Substitutions in an antibody Fv directed at a Flavobacterium Arm DNA-binding domain

The starting design is an antibody Fv that sits across loops and a short helix of its target, an Arm DNA-binding domain-containing protein from Flavobacterium. All structures and binding effects described here are computed, and however plausible they seem, none has been measured.

Target: MKAKVNLHFYAKSTKANAKGQFPIYVRLTVDGNRTEFSTKKFIEPSRWSSEASKVKGTTEEARSINSYLDVIKSS

Starting design: VH: QVQLQQSGPELVRPGASVKMSCKASGYTFTDAVMHWVKQRPGQALEWIGMIFPDDGETTLNQKFRGKATLNVDKSSNTAYMQLSSLTSEDSAVYYCAREKSLRSYWGQGTTLTVSS VL: DIQMTQSPASLSASVGETVTITCRASENIDLRVTWYQQKQGKSPQLLVYNANRLAEGVPSRFSGSGSGTQFSLKINSLQPEDFGGYFCQHARTSVRTFGGGTKLEVK

The two are predicted to dock like this:
């Protein structure tokens, strides 16, 4: 029997910084138990794809952040 | 200060295409997203889509797929929208709006009249 | 698509009154609502972003509140320049949707 592990990345509008950028958070669910923590990465709200749970586009910033999220996901 | 200067009014026939412009100044053009919005007389605002000038990434309202095409020219700090296959329902004021960190600044609007 | 239901569609009020305009989202949008003012013949202007943050230069008599699915724009002590159109918009997903608008008229 495998533990059910689910990772979800989201932009947290309630923690927007003074500039109005959103921090990217990780929600980790293990067998229905939830915890969350900040990646300490901030993103322009329009750049975040809530549908794909990643940064939109192909800029160096987008690739860098998405690569970092992939590393977290494979941990 | 952010300024968006839109192209002048257009009077066109049904079935034609039109290309309107939005020239940006007062900020780094590639640092913000550009939205396009339609407003028919006396009606609500309708979101057409957005384009990121730095990489050309676009998102369109499904209603405007096949109708609107968004482009930018980074060398002139100008966003463009082309509307094709025009009908009287396309008669409206069209706005561009620059957004960064949820803050927006709007152009003055371009009036399009489609008349036979 | 997320629908934004704005009410009332029109509202009559006098200078000095306090009014409230509401928007309801068809699903949870957290704080991702924006409020605009549009005076007749003019382009929209930003009032409030992220539900409750005033845009630069907006008088403090304007305030936004709400989260999740219900949001309000409140205007304390109306001034003559406050009459006109008001719109909400969600920014929760890539596709944006405006509310139907509220026309605020002098009584």
């Amino acid at each position: 029997m495998k533990a059910k592990v689910n990772l979800h990345f989201y932009a947290k509008s309630t923690k927007a910084n003074a500039k109005g950028q959103f921090p990217i958070y990780v929600r980790l669910t293990v067998d229905g138990n939830r915890t969350e923590f900040s990646t300490k990465k901030f993103i322009e709200p329009s750049r975040w794809s809530s549908e794909a749970s990643k940064v939109k586009g192909t800029t160096e910033e987008a690739r860098s952040i998405n690569s970092y999220l992939d590393v977290i996901k494979s941990s | 200060q952010v300024q968006l200067q839109q192209s002048g009014p257009e009077l066109v026939r049904p079935g034609a295409s039109v290309k309107m412009s939005c020239k940006a100044s007062g900020y780094t053009f590639t640092d913000a997203v550009m939205h396009w919005v339609k407003q028919r007389p006396g009606q609500a605002l309708e979101w057409i889509g957005m384009i990121f000038p730095d990489d050309g990434e676009t998102t369109l309202n499904q209603k405007f797929r096949g109708k609107a095409t968004l482009n930018v020219d980074k060398s002139s700090n100008t966003a463009y929208m082309q509307l094709s296959s025009l009908t009287s329902e396309d008669s409206a004021v069209y706005y561009c709006a620059r957004e960064k960190s949820l803050r927006s600044y709007w152009g003055q609007g371009t009036t399009l009249t489609v008349s036979s | 698509d997320i629908q934004m239901t704005q009410s009332p569609a029109s509202l009559s009020a006098s200078v000095g009154e306090t009014v409230t305009i509401t928007c309801r989202a068809s699903e949870n949008i957290d704080l991702r609502v924006t409020w605009y003012q549009q005076k007749q013949g003019k382009s929209p202007q930003l009032l409030v972003y992220n539900a409750n943050r005033l845009a630069e230069g907006v008088p403090s008599r304007f305030s936004g509140s709400g989260s999740g699915t219900q949001f309000s724009l409140k205007i304390n002590s109306l001034q003559p320049e406050d009459f006109g159109g008001y719109f909400c918009q969600h920014a929760r997903t890539s596709v944006r949707t405006f509310g139907g608008g509220t026309k605020l008229e002098v009584k």

Residues are numbered sequentially along each chain. In CDR-H2, heavy Asp54 and Asp55 form salt bridges with target Arg47, while heavy Phe52 rests against target Ser46 and Arg47. CDR-H3 reaches target Lys19, Phe22 and Glu44. The light chain meets the target loop around Ser13 with CDR-L1 and CDR-L2, and target Ser50, Glu51 and Lys56 with CDR-L3. Each variant is made from the best design so far, called the reference, and is compared with it.

Predicted affinity after changing heavy Asp54 and Asp55 both to Ser stands far below that of the reference. The aspartates pair with target Arg47, and Asp55 also hydrogen-bonds to the backbone of target Thr58. The variant cannot be placed reliably on the target, probably because short, neutral serines cannot balance the arginine's charge.

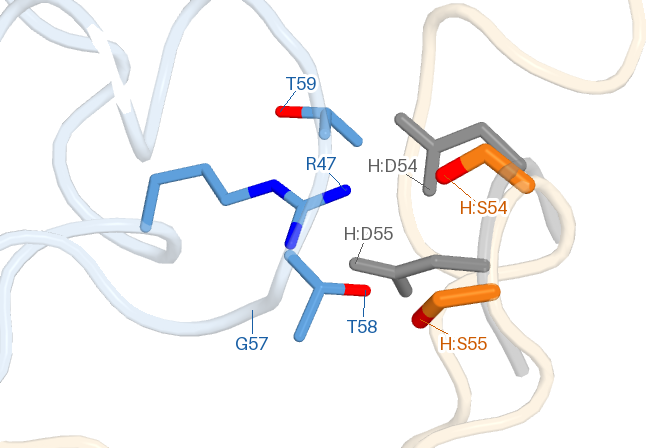
Heavy Asp54 and Asp55 to Ser, laid onto the reference pose near target Arg47 and Thr58, with old side chains gray, new ones orange and target residues blue. Each close-up shows one of several predicted models, with close polar atoms joined by dashes; the text follows the consensus of the predictions, so the two can differ.

The binder is altered by light Asp30 to Glu and light Leu31 to Tyr, and its predicted grip stays about the same. Asp30 only grazes target Ser13, whereas the longer Glu hydrogen-bonds to it. Tyr31 keeps the leucine's backbone hydrogen bond to Ser13 and its contact with target Thr14. This site seems to have room for larger side chains without rewarding them.

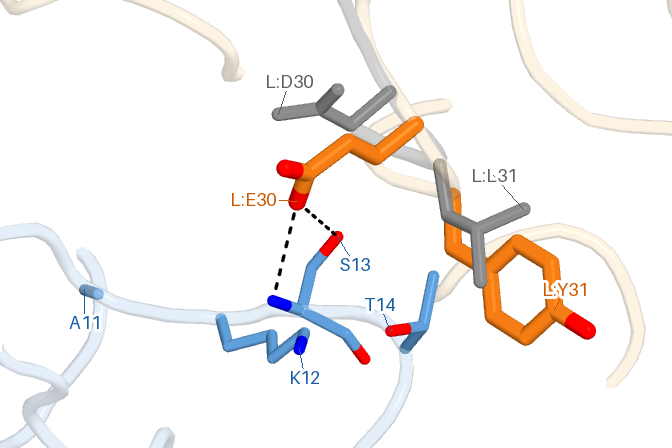
Light Asp30 to Glu and Leu31 to Tyr beside target Ser13 and Thr14.

The next variant changes heavy Arg103 to Lys and light Ser94 to Tyr, and the computed outcome is a decline in binding. In the reference, Arg103 hydrogen-bonds to the backbone of target Lys19, and Ser94 to target Glu51 and Lys56. No dependable pose emerges. Lysine may not reproduce the arginine's bond, or tyrosine may crowd a small polar site.

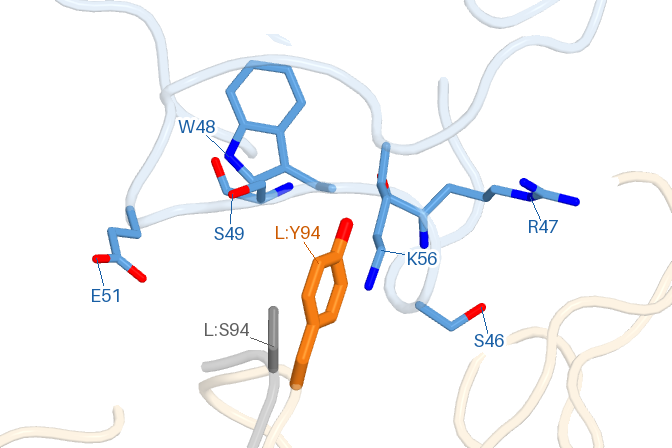
Light Ser94 to Tyr near target Glu51 and Lys56.

With heavy Ser101 to Asn and light Arg92 to Met, predicted affinity is roughly level with the reference. Each new residue gives up side-chain hydrogen bonding but keeps a backbone bond, Asn101 to target Glu44 and Met92 to target Ser50. The bond from position 101 to target Lys19 also goes, as does the salt bridge from heavy Asp55 to target Arg47. The contacts do not explain why these losses cost so little.

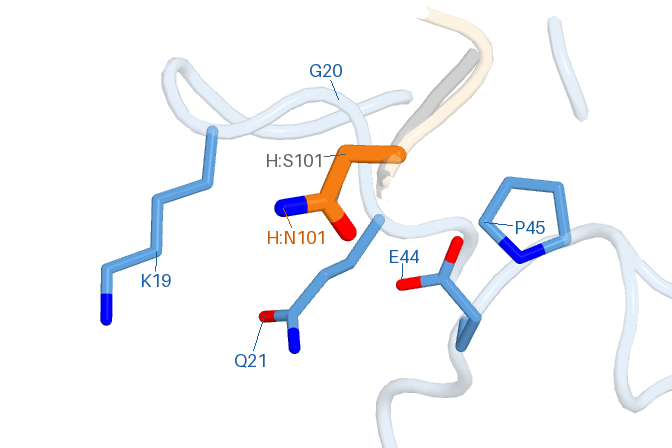
Heavy Ser101 to Asn beside target Lys19, Gly20 and Glu44.

Heavy Ser101 to Asn is now paired with heavy Leu102 to Tyr, and the modelled grip loosens greatly. Leu102 lies against target Phe22 and Pro45, and the variant has no trustworthy pose. Since Asn101 is tolerated in the previous variant, suspicion falls on the bulky tyrosine, alone or together with its new neighbor.

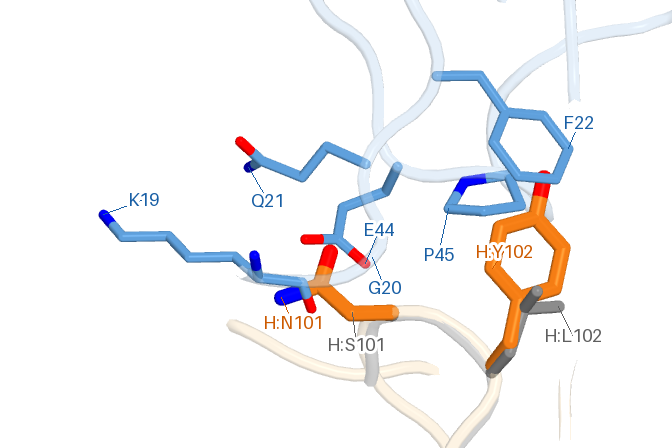
Heavy Ser101 to Asn and Leu102 to Tyr, laid onto the reference pose near target Phe22, Glu44 and Pro45.

Substituting heavy Phe52 to Arg and light Arg32 to Ser brings a predicted decline. Phe52 covers target Ser46 and Arg47, while Arg32 touches target Ser13 and Phe22. The new arrangement is uncertain, but an arginine next to target Arg47 could be repelled, and serine offers little surface for contact.

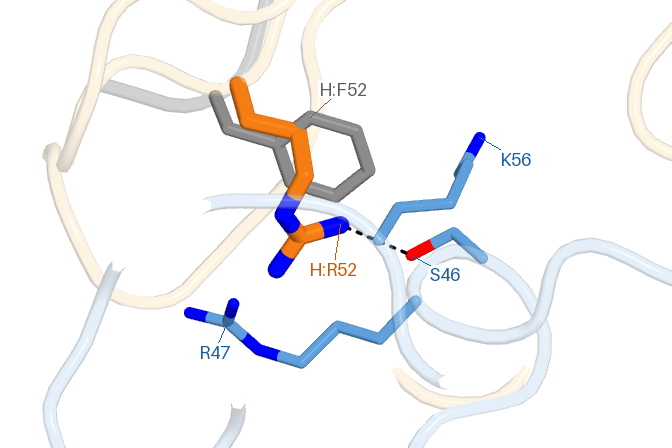
Heavy Phe52 to Arg near target Ser46 and Arg47.

Computed affinity after light Arg32 to Glu stands far above that of the reference. Glu lies against target Ser13 and Phe22 just as Arg does, so the contacts alone do not account for the gain. Charge is a plausible cause: this target loop carries Lys12, Lys15 and Lys19, and should favor an acidic neighbor over a basic one. The variant becomes the reference.

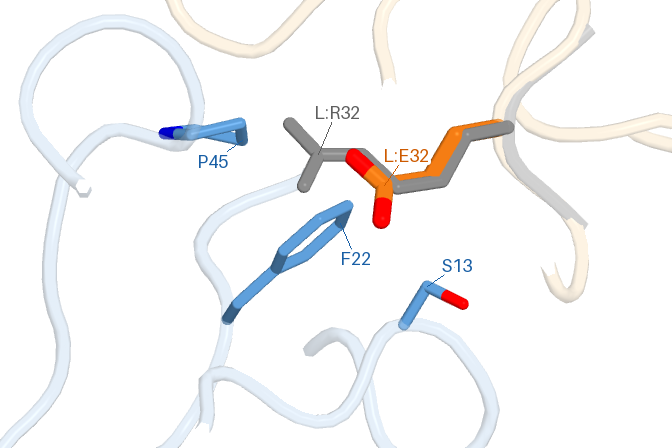
Light Arg32 to Glu beside target Ser13, Phe22 and Pro45.

The binder next receives heavy Thr58 to Ile, heavy Leu102 to Gly and light Ser94 to Asp, and its predicted grip tightens. Heavy position 58 has no stable contact before or after, and Gly102 gives up the leucine's contact with target Phe22 and Pro45. Asp94 keeps the backbone bond to target Glu51 and forms a salt bridge with target Lys56, although it also brings its negative charge close to Glu51. Heavy Asp54 loses its bridge to target Arg47. The new bridge may outweigh these costs, but no substitution can be credited alone. All three pass into the reference.

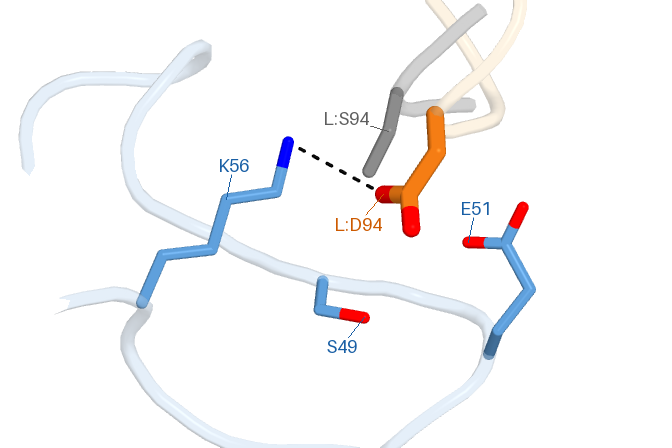
Light Ser94 to Asp near target Glu51 and Lys56.

For heavy Glu57 to Val with heavy Ser101 to Arg, the computed result is a steep decline. Glu57 rests on target Gly57, and Ser101 fits against target Gly20 while hydrogen-bonding to target Glu44. The variant finds no reliable placement. Arginine could in principle pair with Glu44, but it may be too large here, and losing the acid at heavy position 57 may also matter.

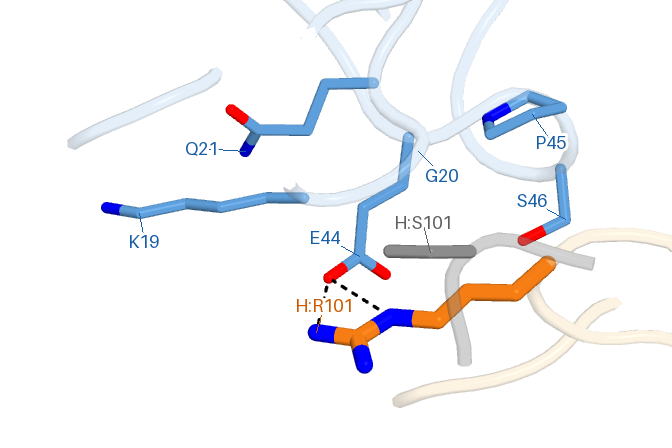
Heavy Ser101 to Arg near target Gly20 and Glu44.

Predicted affinity after heavy Asp55 to Tyr and light Leu31 to Arg falls far below the reference. Tyrosine cannot replace the aspartate's salt bridge with target Arg47, and arginine puts a positive charge where leucine meets target Ser13 and Thr14, in the lysine-rich loop. Either could be responsible, and the pose is too uncertain to tell.

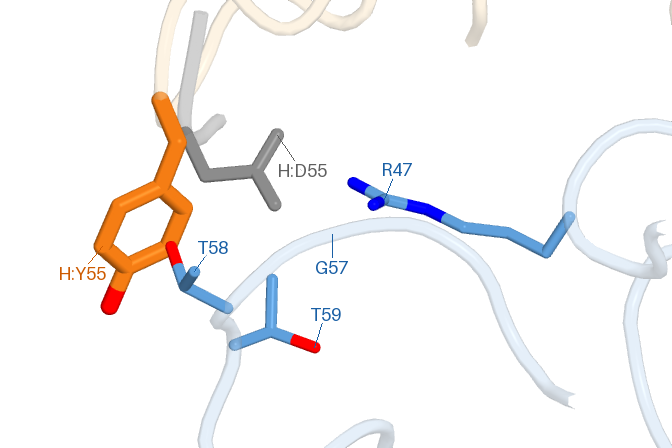
Heavy Asp55 to Tyr, laid onto the reference pose near target Arg47, Thr58 and Thr59.

The light chain is altered by Leu31 to Lys, Glu32 to Ala and Asp94 to Ser, and the modelled grip is much looser. Lys31 keeps the backbone bond to target Ser13, but Ala32 loses target Phe22 and only brushes Ser13. Ser94 retains neither the bridge to target Lys56 nor the backbone bond to target Glu51. Light Asn50 and Arg53 also lose packing against the target. Every substitution makes the binder more positive, which fits the inference that this surface prefers acidic partners.

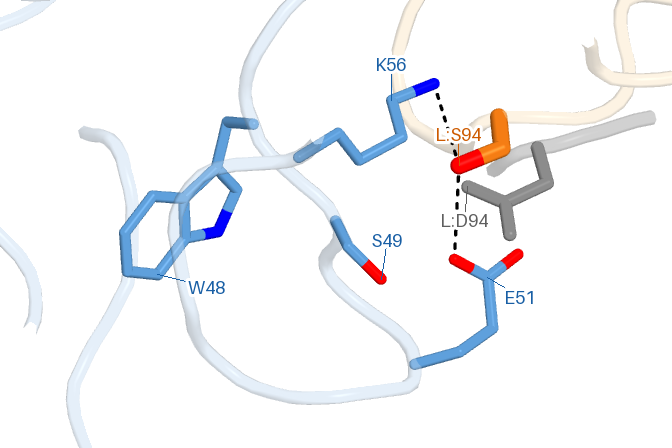
Light Asp94 to Ser near target Glu51 and Lys56.

A single substitution, heavy Glu57 to Asp, leaves predicted binding essentially unchanged. The shorter acid still lies against target Gly57. Elsewhere, heavy Glu99 gains a hydrogen bond to target Ser46 but approaches the like charge of target Glu44, effects that may offset each other.

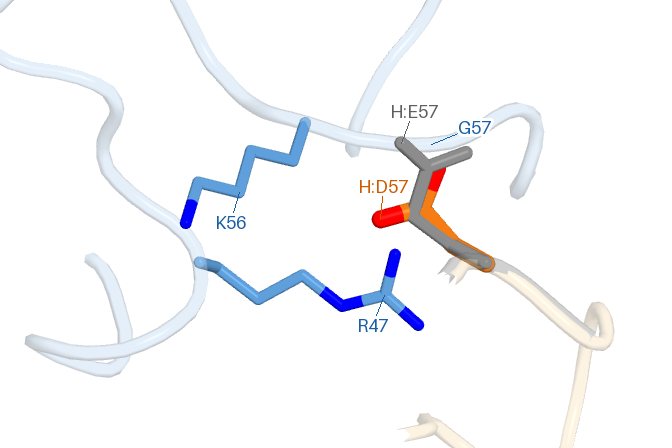
Heavy Glu57 to Asp beside target Lys56 and Gly57.

Expected affinity after heavy Phe52 to Tyr and heavy Ser101 to His stands far below the reference. No convincing pose is found. Tyrosine adds a hydroxyl to the ring that covers target Ser46 and Arg47, and histidine puts a ring where serine nestles between target Gly20 and Glu44. Crowding at either site is a reasonable explanation.

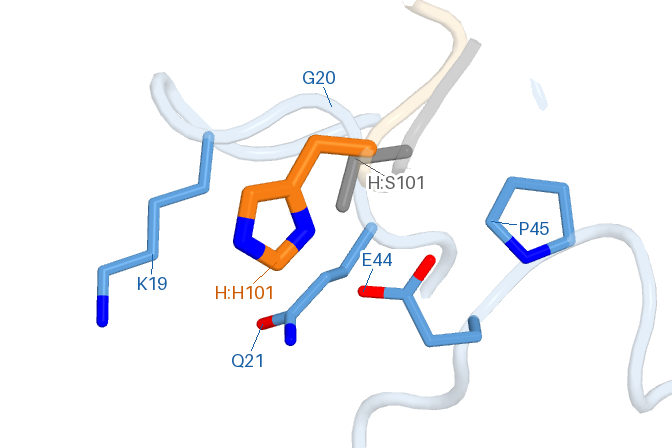
Heavy Ser101 to His, laid onto the reference pose near target Gly20 and Glu44.

The binder is altered by light Ala91 to Ile and light Thr93 to Ile, and its computed grip tightens. Ala91 has no lasting contact, whereas Ile91 just reaches target Pro45. Ile93 lies against target Glu51 as threonine does. Heavy Met50 now meets target Lys56, and heavy Glu99 bonds to target Ser46 while nearing Glu44. Heavy Asp54 and light Asn50 lose some packing. With so little direct change, the isoleucines may act by reshaping CDR-L3 and the way the Fv sits. Both enter the reference.

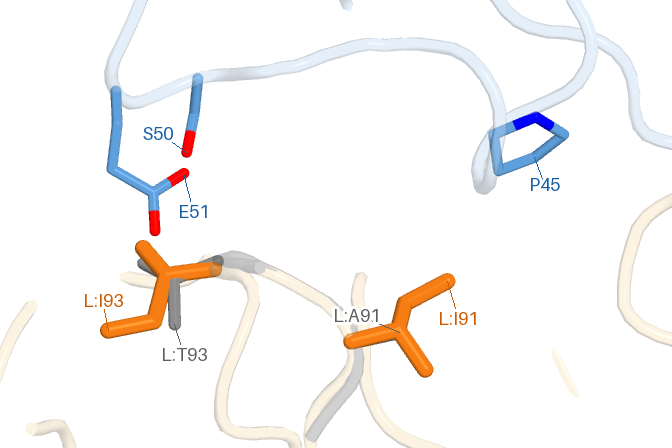
Light Ala91 to Ile and Thr93 to Ile near target Pro45, Ser50 and Glu51.

Heavy Glu57 to Asp is made in this new background, and the predicted outcome is no appreciable change. Either acid touches target Gly57, so the difference in length appears unimportant.

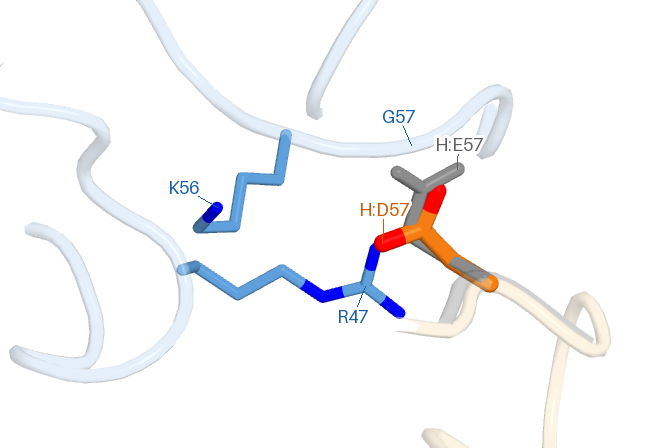
Heavy Glu57 to Asp near target Arg47, Lys56 and Gly57.

Predicted affinity after light Arg53 to Asn, Arg92 to Lys and Asp94 to Ser stands below the reference. Arg53 hydrogen-bonds to the backbone of target Ala16 and Asn17, which the shorter Asn does not reach. Lys92 keeps the backbone bond to target Ser50. Ser94 hydrogen-bonds to target Glu51 and Lys56, but the salt bridge is gone. Target Lys56 also loses its contacts with heavy Met50 and Thr59, and ends up near the positive light Arg96. The losses at light positions 53 and 94 are the likelier causes.

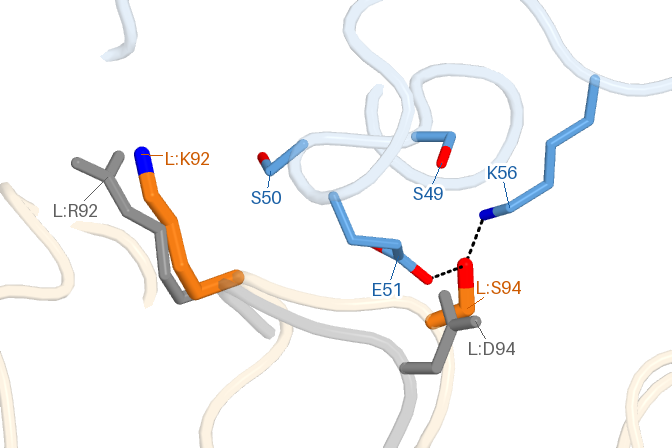
Light Asp94 to Ser and Arg92 to Lys near target Ser50, Glu51 and Lys56.

The best design overall carries heavy Thr58 to Ile and Leu102 to Gly, with light Arg32 to Glu, Ala91 to Ile, Thr93 to Ile and Ser94 to Asp. It is predicted to bind far better than the starting design. Its interface is modelled with confidence, and the salt bridge from heavy Asp54 to target Arg47 is present again.

Final design: VH: QVQLQQSGPELVRPGASVKMSCKASGYTFTDAVMHWVKQRPGQALEWIGMIFPDDGEITLNQKFRGKATLNVDKSSNTAYMQLSSLTSEDSAVYYCAREKSGRSYWGQGTTLTVSS VL: DIQMTQSPASLSASVGETVTITCRASENIDLEVTWYQQKQGKSPQLLVYNANRLAEGVPSRFSGSGSGTQFSLKINSLQPEDFGGYFCQHIRIDVRTFGGGTKLEVK

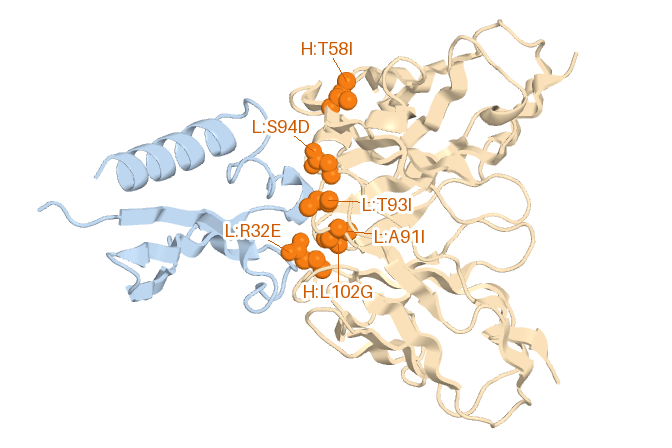
The final complex, with the target pale blue, the binder pale orange and side chains that differ from the start as orange spheres.

The predictions favor acidic side chains facing this target's basic patches: Asp at heavy 54 and 55 for target Arg47, Asp at light 94 for target Lys56, and Glu at light 32 beside target Ser13 and Phe22. Only the last is established by a single substitution. They also favor keeping Phe at heavy 52 over target Ser46 and Arg47, a small polar residue at heavy 101 against target Glu44, and Arg at heavy 103 and light 53, where it bonds to the target backbone. Isoleucines at light 91 and 93 are favored as a pair, heavy 102 can be as small as Gly, and heavy 57 accepts either acid. Judging from variants with several substitutions, the things to avoid are removing the acids that face Arg47 and Lys56, adding positive charge at light 31 or heavy 52, and placing bulky side chains at heavy 101, heavy 102 or light 94.